The target is an Occludin/ELL family protein from Synechococcales, possibly just one domain of it. Its site is a face of strands, bordered by loops and a short helical stretch.

Target sequence: MRNLVLSILFGAMALVSEVRADQPAQVLQMLPASVTANLAPTFLGNAVGQTGLNGQLNSTPPLLFDKVKAALTKAGWQEQPIRTSIGPWGFSATWALPSGISVDGVASGKQAVLVTQATALGPKRCNLNIRFEGLTQR

Starting minibinder, 82 residues: EEEFPYLDEKEAFAFQKLQYYVDKLIDRLDEKDAEKILKKLQKRIEKHPSKIRKFYKKMKGYFNEEDDPYDAGIELLKDILK

Structure prediction before any mutation:
Amino acid sequence: MRNLVLSILFGAMALVSEVRADQPAQVLQMLPASVTANLAPTFLGNAVGQTGLNGQLNSTPPLLFDKVKAALTKAGWQEQPIRTSIGPWGFSATWALPSGISVDGVASGKQAVLVTQATALGPKRCNLNIRFEGLTQR
Amino acid sequence: EEEFPYLDEKEAFAFQKLQYYVDKLIDRLDEKDAEKILKKLQKRIEKHPSKIRKFYKKMKGYFNEEDDPYDAGIELLKDILK
Repeated sequence: MRNLVLSILFGAMALVSEVRADQPAQVLQMLPASVTANLAPTFLGNAVGQTGLNGQLNSTPPLLFDKVKAALTKAGWQEQPIRTSIGPWGFSATWALPSGISVDGVASGKQAVLVTQATALGPKRCNLNIRFEGLTQR
Repeated sequence: EEEFPYLDEKEAFAFQKLQYYVDKLIDRLDEKDAEKILKKLQKRIEKHPSKIRKFYKKMKGYFNEEDDPYDAGIELLKDILK
């Protein structure tokens, strides 16, 4: 009886760990801590039905973008420069997944991408939103 | 020209939705046309930042309807690019 209970607990923990490896939320947890600091998980982070991270930081959009780009590039994310826009209003940039990483729920005929978007709220205050695009809405 | 108006949280959320519509427009363009439109949009926002607030008001009414996201994005971008 005691041995059976222990076996069930270990098996359940293993299954939970394996299932979450390629979910959008798990891939967001793999982002560098320097990018995700002070961000919290949010559902429908931009009303398009995507799981994301959202928060406010004490920075300017250009300075924040420098940090985000350095960290994501080091982690293997591939910037799509044509979609990068930076100004005093904020920034927007789109990133292809690193080689060897996949995410569950990619819509048929689409490519999953990461969107990092900041909006100026004050002279040294930004909102930062990070979300996937190209996934099926849940 | 204009001093940049800082956005509140609701306006920031609306600006995130503008990016979504811009991305849908770009998905239908080749790279050259997409680059041209993105640069023009950035210049307009920097020159006329008050248009971000106009976008918020327009988007609030627009999302109460079931329209094609591409057509919605085009109409909102025309207002910004004027």

Every structure and binding outcome here is predicted from models of the two proteins together, not measured. All changes are to the binder, and each design is compared with the running best. At first that is the starting design, which the model cannot place reliably on the target, so its residues have no dependable contacts.

## Positions 8, 13 and 19

What does D8E+F13I+Q19E do, lengthening a loop acid while removing a ring and adding a charge in helix 1? It comes out behind in the prediction. Its placement is also uncertain, so contacts offer no explanation.

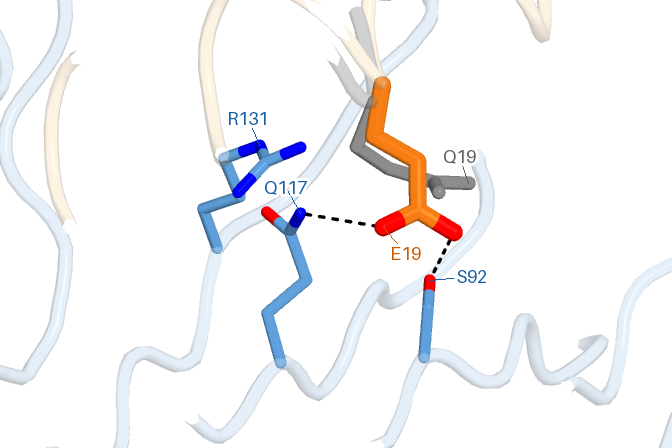
Q19E near the target's S92, Q117 and R131, with the old side chain gray, the new one orange and target residues blue. Only one of the repeated predictions is pictured each time, with dashes for its possible hydrogen bonds; a bond that most other predictions lack is treated as absent in the text.

## Positions 16 and 17

Does it help to shorten two neighbors in helix 1 with Q16N+K17T? The prediction puts this design behind. An amide shrinks and a positive charge goes, but no definite interface emerges.

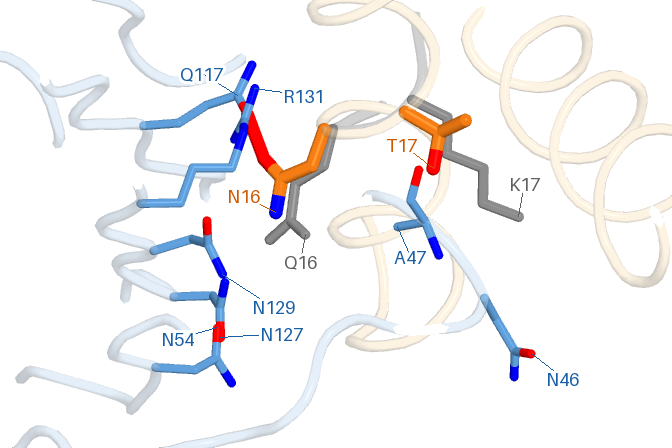
Q16N+K17T with the target's N46, Q117 and N129.

## Positions 4, 16, 26 and 31

How about F4A+Q16D+I26F+E31I, which trims a loop ring, adds an acid and puts more hydrophobic bulk on helices 1 and 2? It comes out behind, still without a settled position on the target.

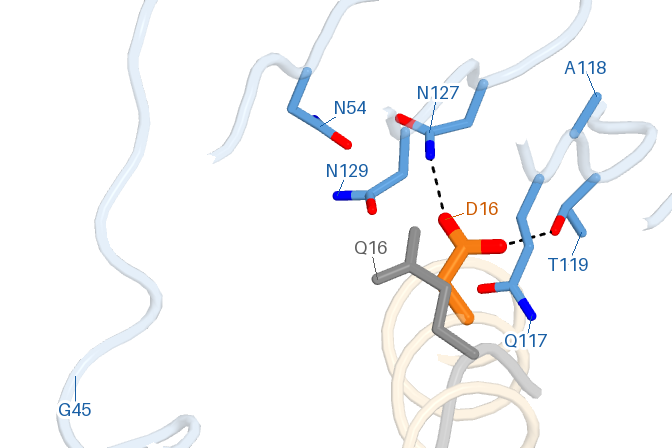
Q16D beside the target's Q117, N127 and N129.

## Positions 13, 31 and 38

Aromatic rings offer broad packing surfaces, so how does F13Y+E31Y+L38F fare? In the prediction it falls behind, and the model finds no reliable docking for the rings.

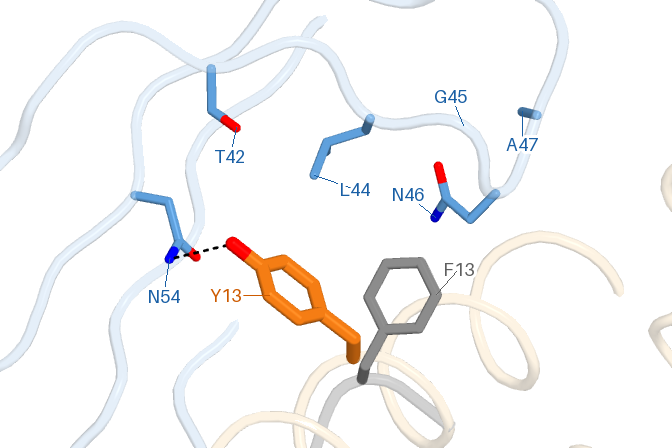
F13Y near the target's L44, G45 and N46.

## Positions 23 and 35

What if D23W+E35W turns an acid on each of the first two helices into tryptophan? The design comes out about level, so the start remains the running best. Where it would sit is still unclear.

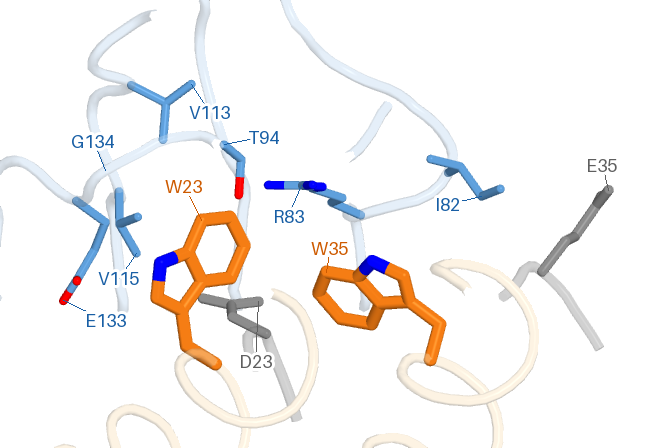
D23W+E35W with the target's I82, R83 and E133.

## Positions 6, 13, 15 and 19

Y6T+F13T+F15H+Q19N makes three aromatic positions smaller and more polar, and shortens an amide. Where does that leave the design? It lands behind in the prediction. Losing surface to bury could matter, though there are no trustworthy contacts to check.

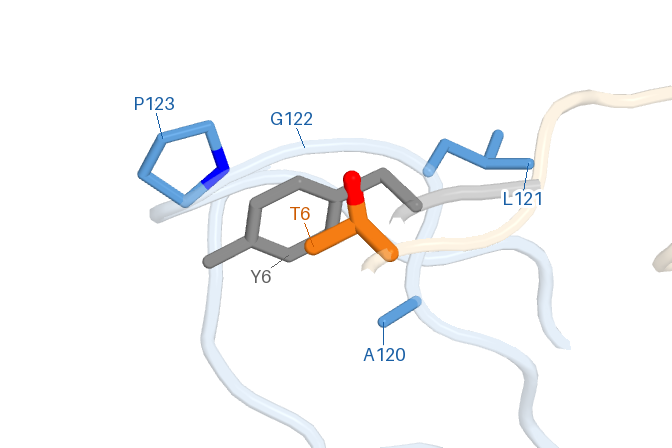
Y6T beside the target's A120, L121, G122 and P123.

## Positions 4 and 31

Can leucine stand in for both a loop ring and a helix 2 acid, as in F4L+E31L? This pair comes out behind, its orientation unresolved.

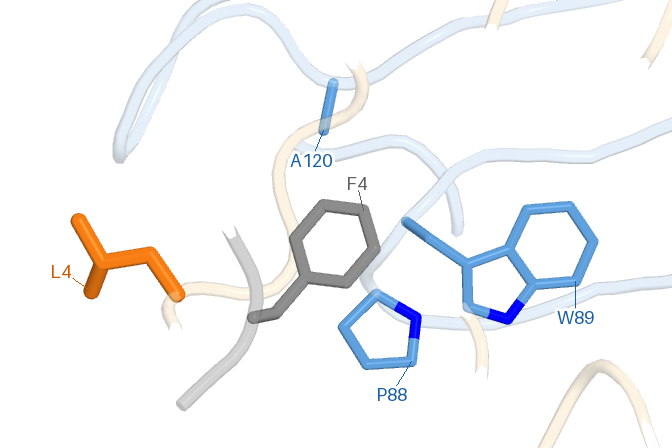
F4L near the target's P88, W89 and A120.

## Positions 4 and 16

What happens when two earlier changes meet in F4L+Q16N? The prediction again places the design behind, with no firm docking. Neither change has been tried alone, so we cannot apportion the loss.

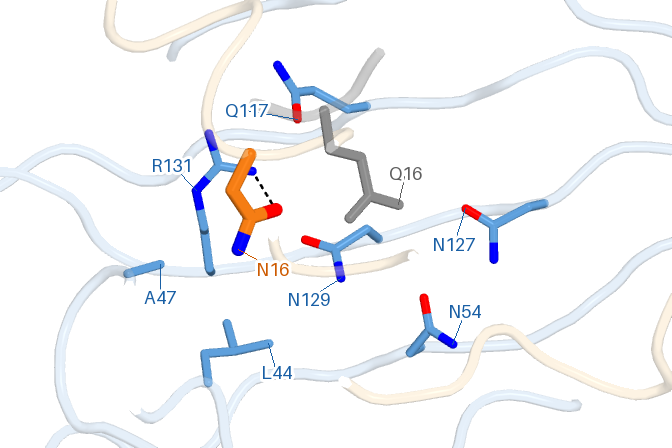
Q16N with the target's Q117, N129 and R131.

## Positions 9, 12, 27 and 46

How does E9Q+A12V+D27N+E46D do, neutralizing two acids, shortening another and enlarging an alanine? It comes out behind, and the model is too unsure of the complex to say why.

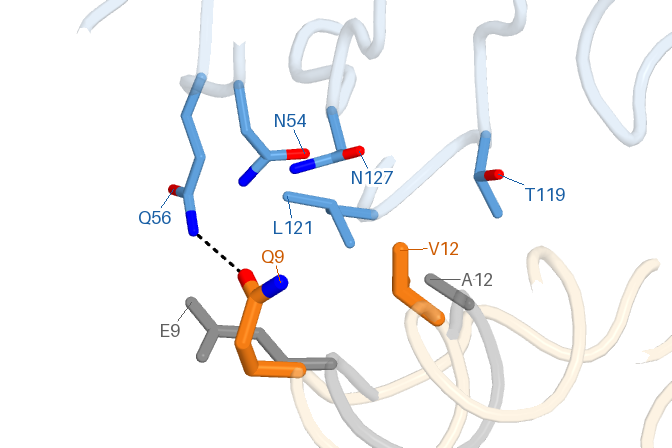
E9Q+A12V near the target's Q56, T119 and N127.

## Positions 6 and 16

Suppose Y6V+Q16F takes a ring from the opening loop and adds one to helix 1. Is that a useful trade? In the prediction it finishes behind, with no interface we can trust.

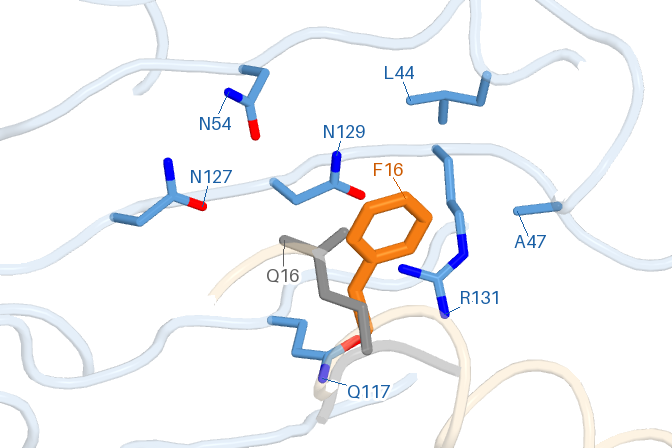
Q16F among the target's L44, Q117 and N129.

## Positions 4, 6 and 35

What follows from F4L+Y6R+E35M, which replaces both opening-loop rings and a helix 2 acid? The design comes out behind and remains unplaced, so we keep the start.

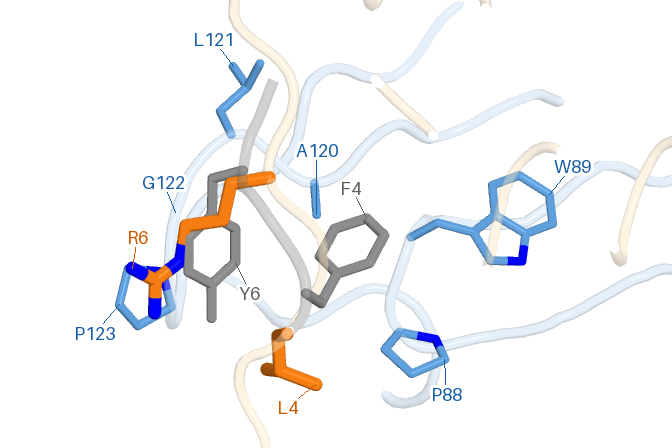
F4L+Y6R beside the target's W89, A120 and P123.

## Positions 16, 23 and 59

Q16N+D23N+M59Y puts two asparagines on helix 1 and a tyrosine on helix 3, where the old residues have no dependable contacts. How does it compare? It comes out far ahead in the prediction and becomes the running best.

The binder now has a defined interface. Its N16 packs against the target's L44, Q117 and N129, hydrogen bonds to Q117, and reaches R131 with a backbone hydrogen bond. Its N23 packs against and hydrogen bonds to the target's E133, while Y59 makes no lasting contact.

An aspartate at 23 would plausibly repel E133, whereas an amide can donate a hydrogen bond. Q16N has also appeared in designs that fell behind, so it is no guarantee, and none of these changes is isolated.

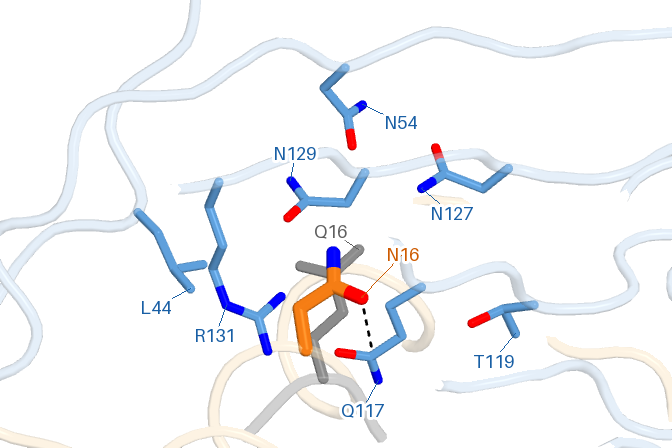
Q16N with the target's L44, Q117, N129 and R131.

## Positions 12, 15 and 19

In helix 1, A12 rests on the target's T119 and N127, and Q19 on its S92 and Q117. The binder's F15 packs on W89 and T119, with a backbone hydrogen bond to Q117. What does A12Y+F15P+Q19R do here?

It falls far behind in the prediction, and reliable docking disappears. Proline removes a ring and may distort the helix, while tyrosine and arginine may crowd close contacts.

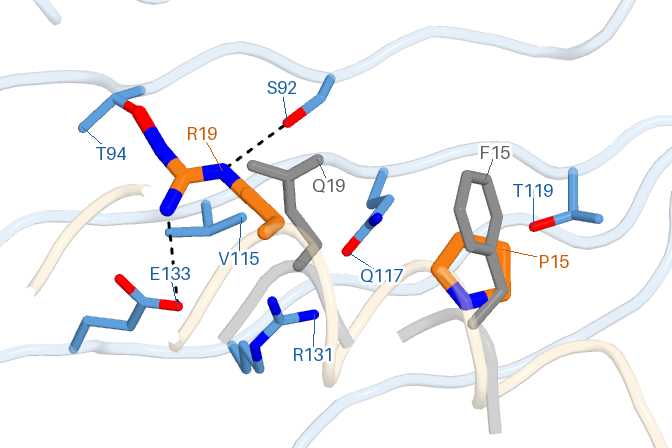
F15P+Q19R near the target's S92, Q117 and T119.

## Positions 15 and 46

The binder's F15 lies against the target's W89 and T119, and E46, in helix 2, only grazes I86 and W89. How will F15Y+E46H fare? It comes out ahead and takes over as the running best.

Y15 keeps the W89 packing and the backbone bond to Q117, though not the T119 contact. H46 packs on the target's P88 and W89. Two rings around that tryptophan may outweigh losses elsewhere: the binder's Q42 gives up a hydrogen bond to S85, and its E65 leaves N46.

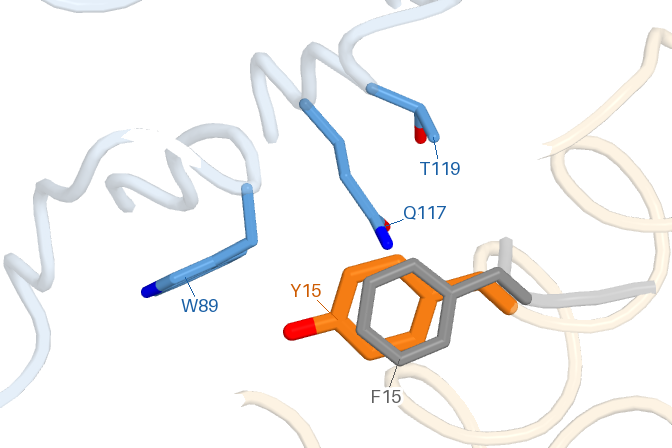
F15Y beside the target's W89, Q117 and T119.

## Positions 13 and 15

F13 leans on the target's L44, while Y15 meets its W89 and bonds through the backbone to Q117. What comes of F13P+Y15G? The prediction puts it far behind.

P13 has no steady partner, and G15 retains only the backbone bond. The binder's N16 also loses its bond to R131, and H46 its packing on W89. Both replacements favor helices poorly and remove a ring, which probably unsettles the wider interface.

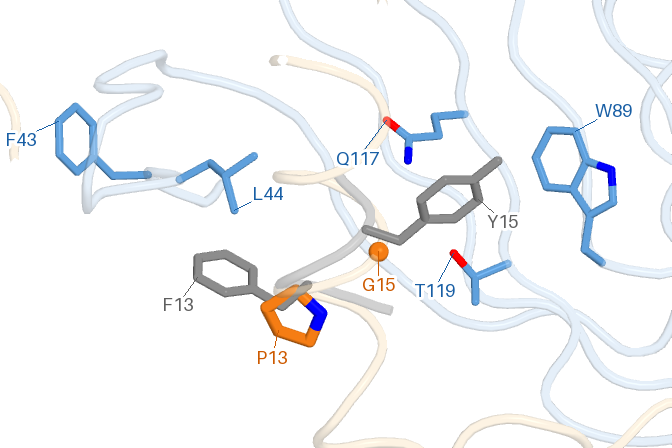
F13P+Y15G with the target's L44, W89 and Q117.

## Positions 21, 35 and 42

Y21 in helix 1 has no regular contact, while in helix 2, E35 brushes the target's I82 and Q42 packs on its S85. Does Y21L+E35W+Q42L suit this edge?

It comes out far behind, and the model can no longer place it. Tryptophan may be too bulky here, or leucine a poor neighbor for serine, but such modest old contacts hardly explain the drop.

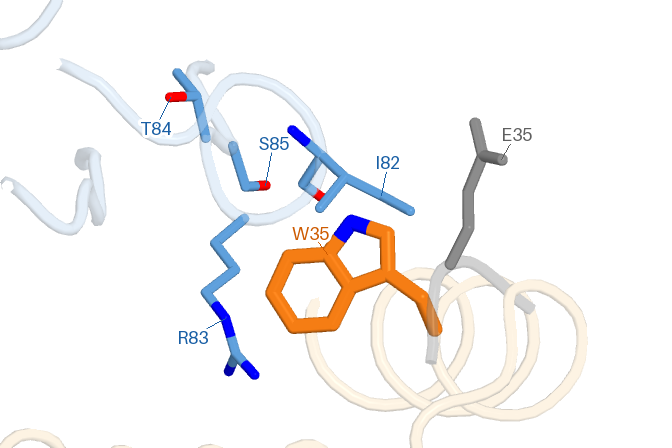
E35W near the target's I82, R83 and S85.

## Positions 5, 7, 8 and 76

In the opening loop, L7 packs on the target's T119 and shares a backbone-to-backbone hydrogen bond with A120, and D8 skims L121. Neither P5 nor L76, in helix 4, has a steady contact. What about P5K+L7F+D8T+L76V?

This design comes out ahead in the prediction, and we carry it forward. F7 keeps leucine's contacts and adds the target's W89. T8 still only skims L121, and K5 and V76 make no steady contact. The binder's Y15 gains packing on Q117 as N16 loses its hydrogen bond there. The extra ring against W89 is a plausible reason, though the four changes come together.

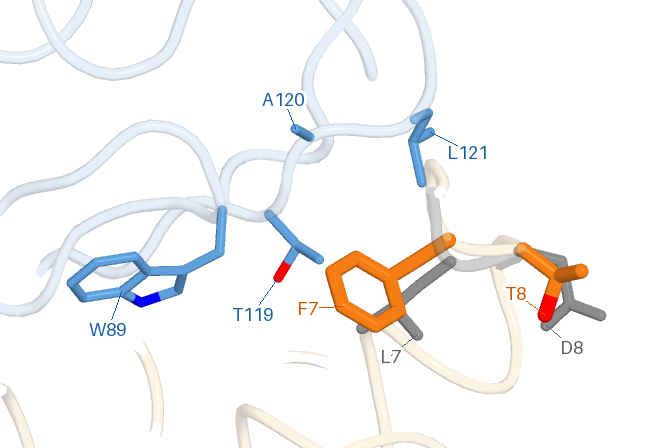
L7F+D8T with the target's W89, T119, A120 and L121.

## Positions 7, 21 and 27

F7 packs on the target's W89 and T119 and bonds to the A120 backbone. The binder's Y21 now just reaches N46, and D27 forms a salt bridge with R83. How does F7W+Y21H+D27E compare?

In the prediction it ends up far behind. W7 keeps T119 and the A120 bond and packs on A120, but trades W89 packing for a hydrogen bond to that residue's backbone. H21 packs on the target's A47, E27 switches its salt bridge to K110, and Y15 loses a hydrogen bond to W89. The new contacts apparently fail to make up for those displaced around W89 and R83.

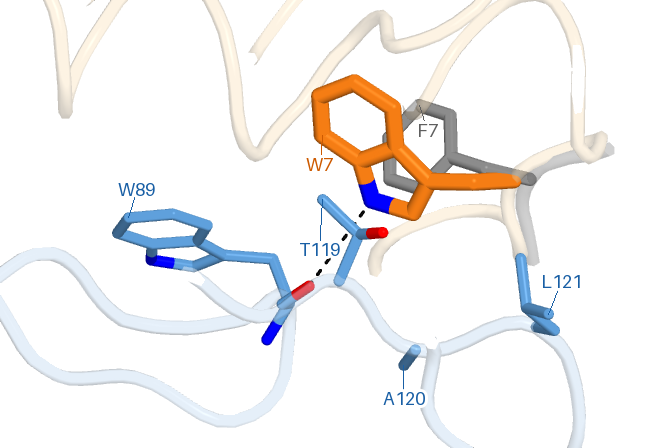
F7W beside the target's W89, T119 and A120.

## What this target wants

The best design overall carries P5K+L7F+D8T+F15Y+Q16N+D23N+E46H+M59Y+L76V. It comes out far ahead of the start in the prediction, with a confidently modelled interface.

Final sequence: EEEFKYFTEKEAFAYNKLQYYVNKLIDRLDEKDAEKILKKLQKRIHKHPSKIRKFYKKYKGYFNEEDDPYDAGIEVLKDILK

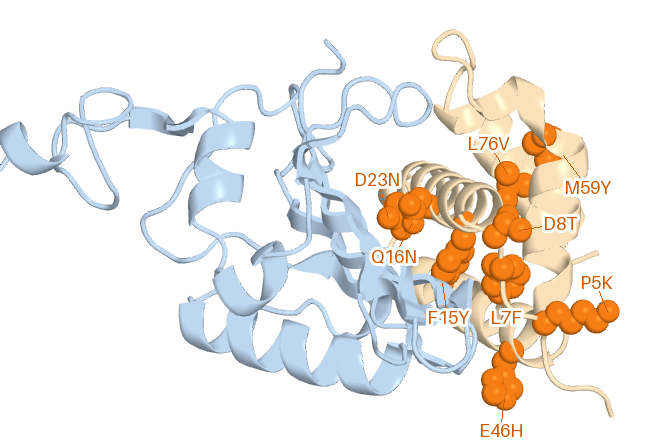
The whole final complex, with the target pale blue, the binder pale orange and side chains that differ from the start as orange spheres.

The predictions favor surrounding the target's W89 with rings, from the binder's F4, F7, Y15 and H46, supported by Q42 and I45. Backbone hydrogen bonds hold F7 to the target's A120 and Y15 to its Q117. The binder's Y6 covers the target's A120 to P123, F13 meets L44, and Y20 lies on A47, V48 and E133.

Along the strands, they favor a small A12 against the target's T119 and N127, and neutral amides at binder positions 16, 19 and 23, facing Q117, N129, S92 and E133. Toward the edge, the binder's D27 pairs with the target's R83, which I26 and L38 also pack against.

The predictions argue against proline or glycine in the contacting part of helix 1, and more tentatively against extra bulk at 12, 19 and 35, tryptophan at 7 or a longer acid at 27. Every change was tried alongside others, so these preferences are inferences from combinations.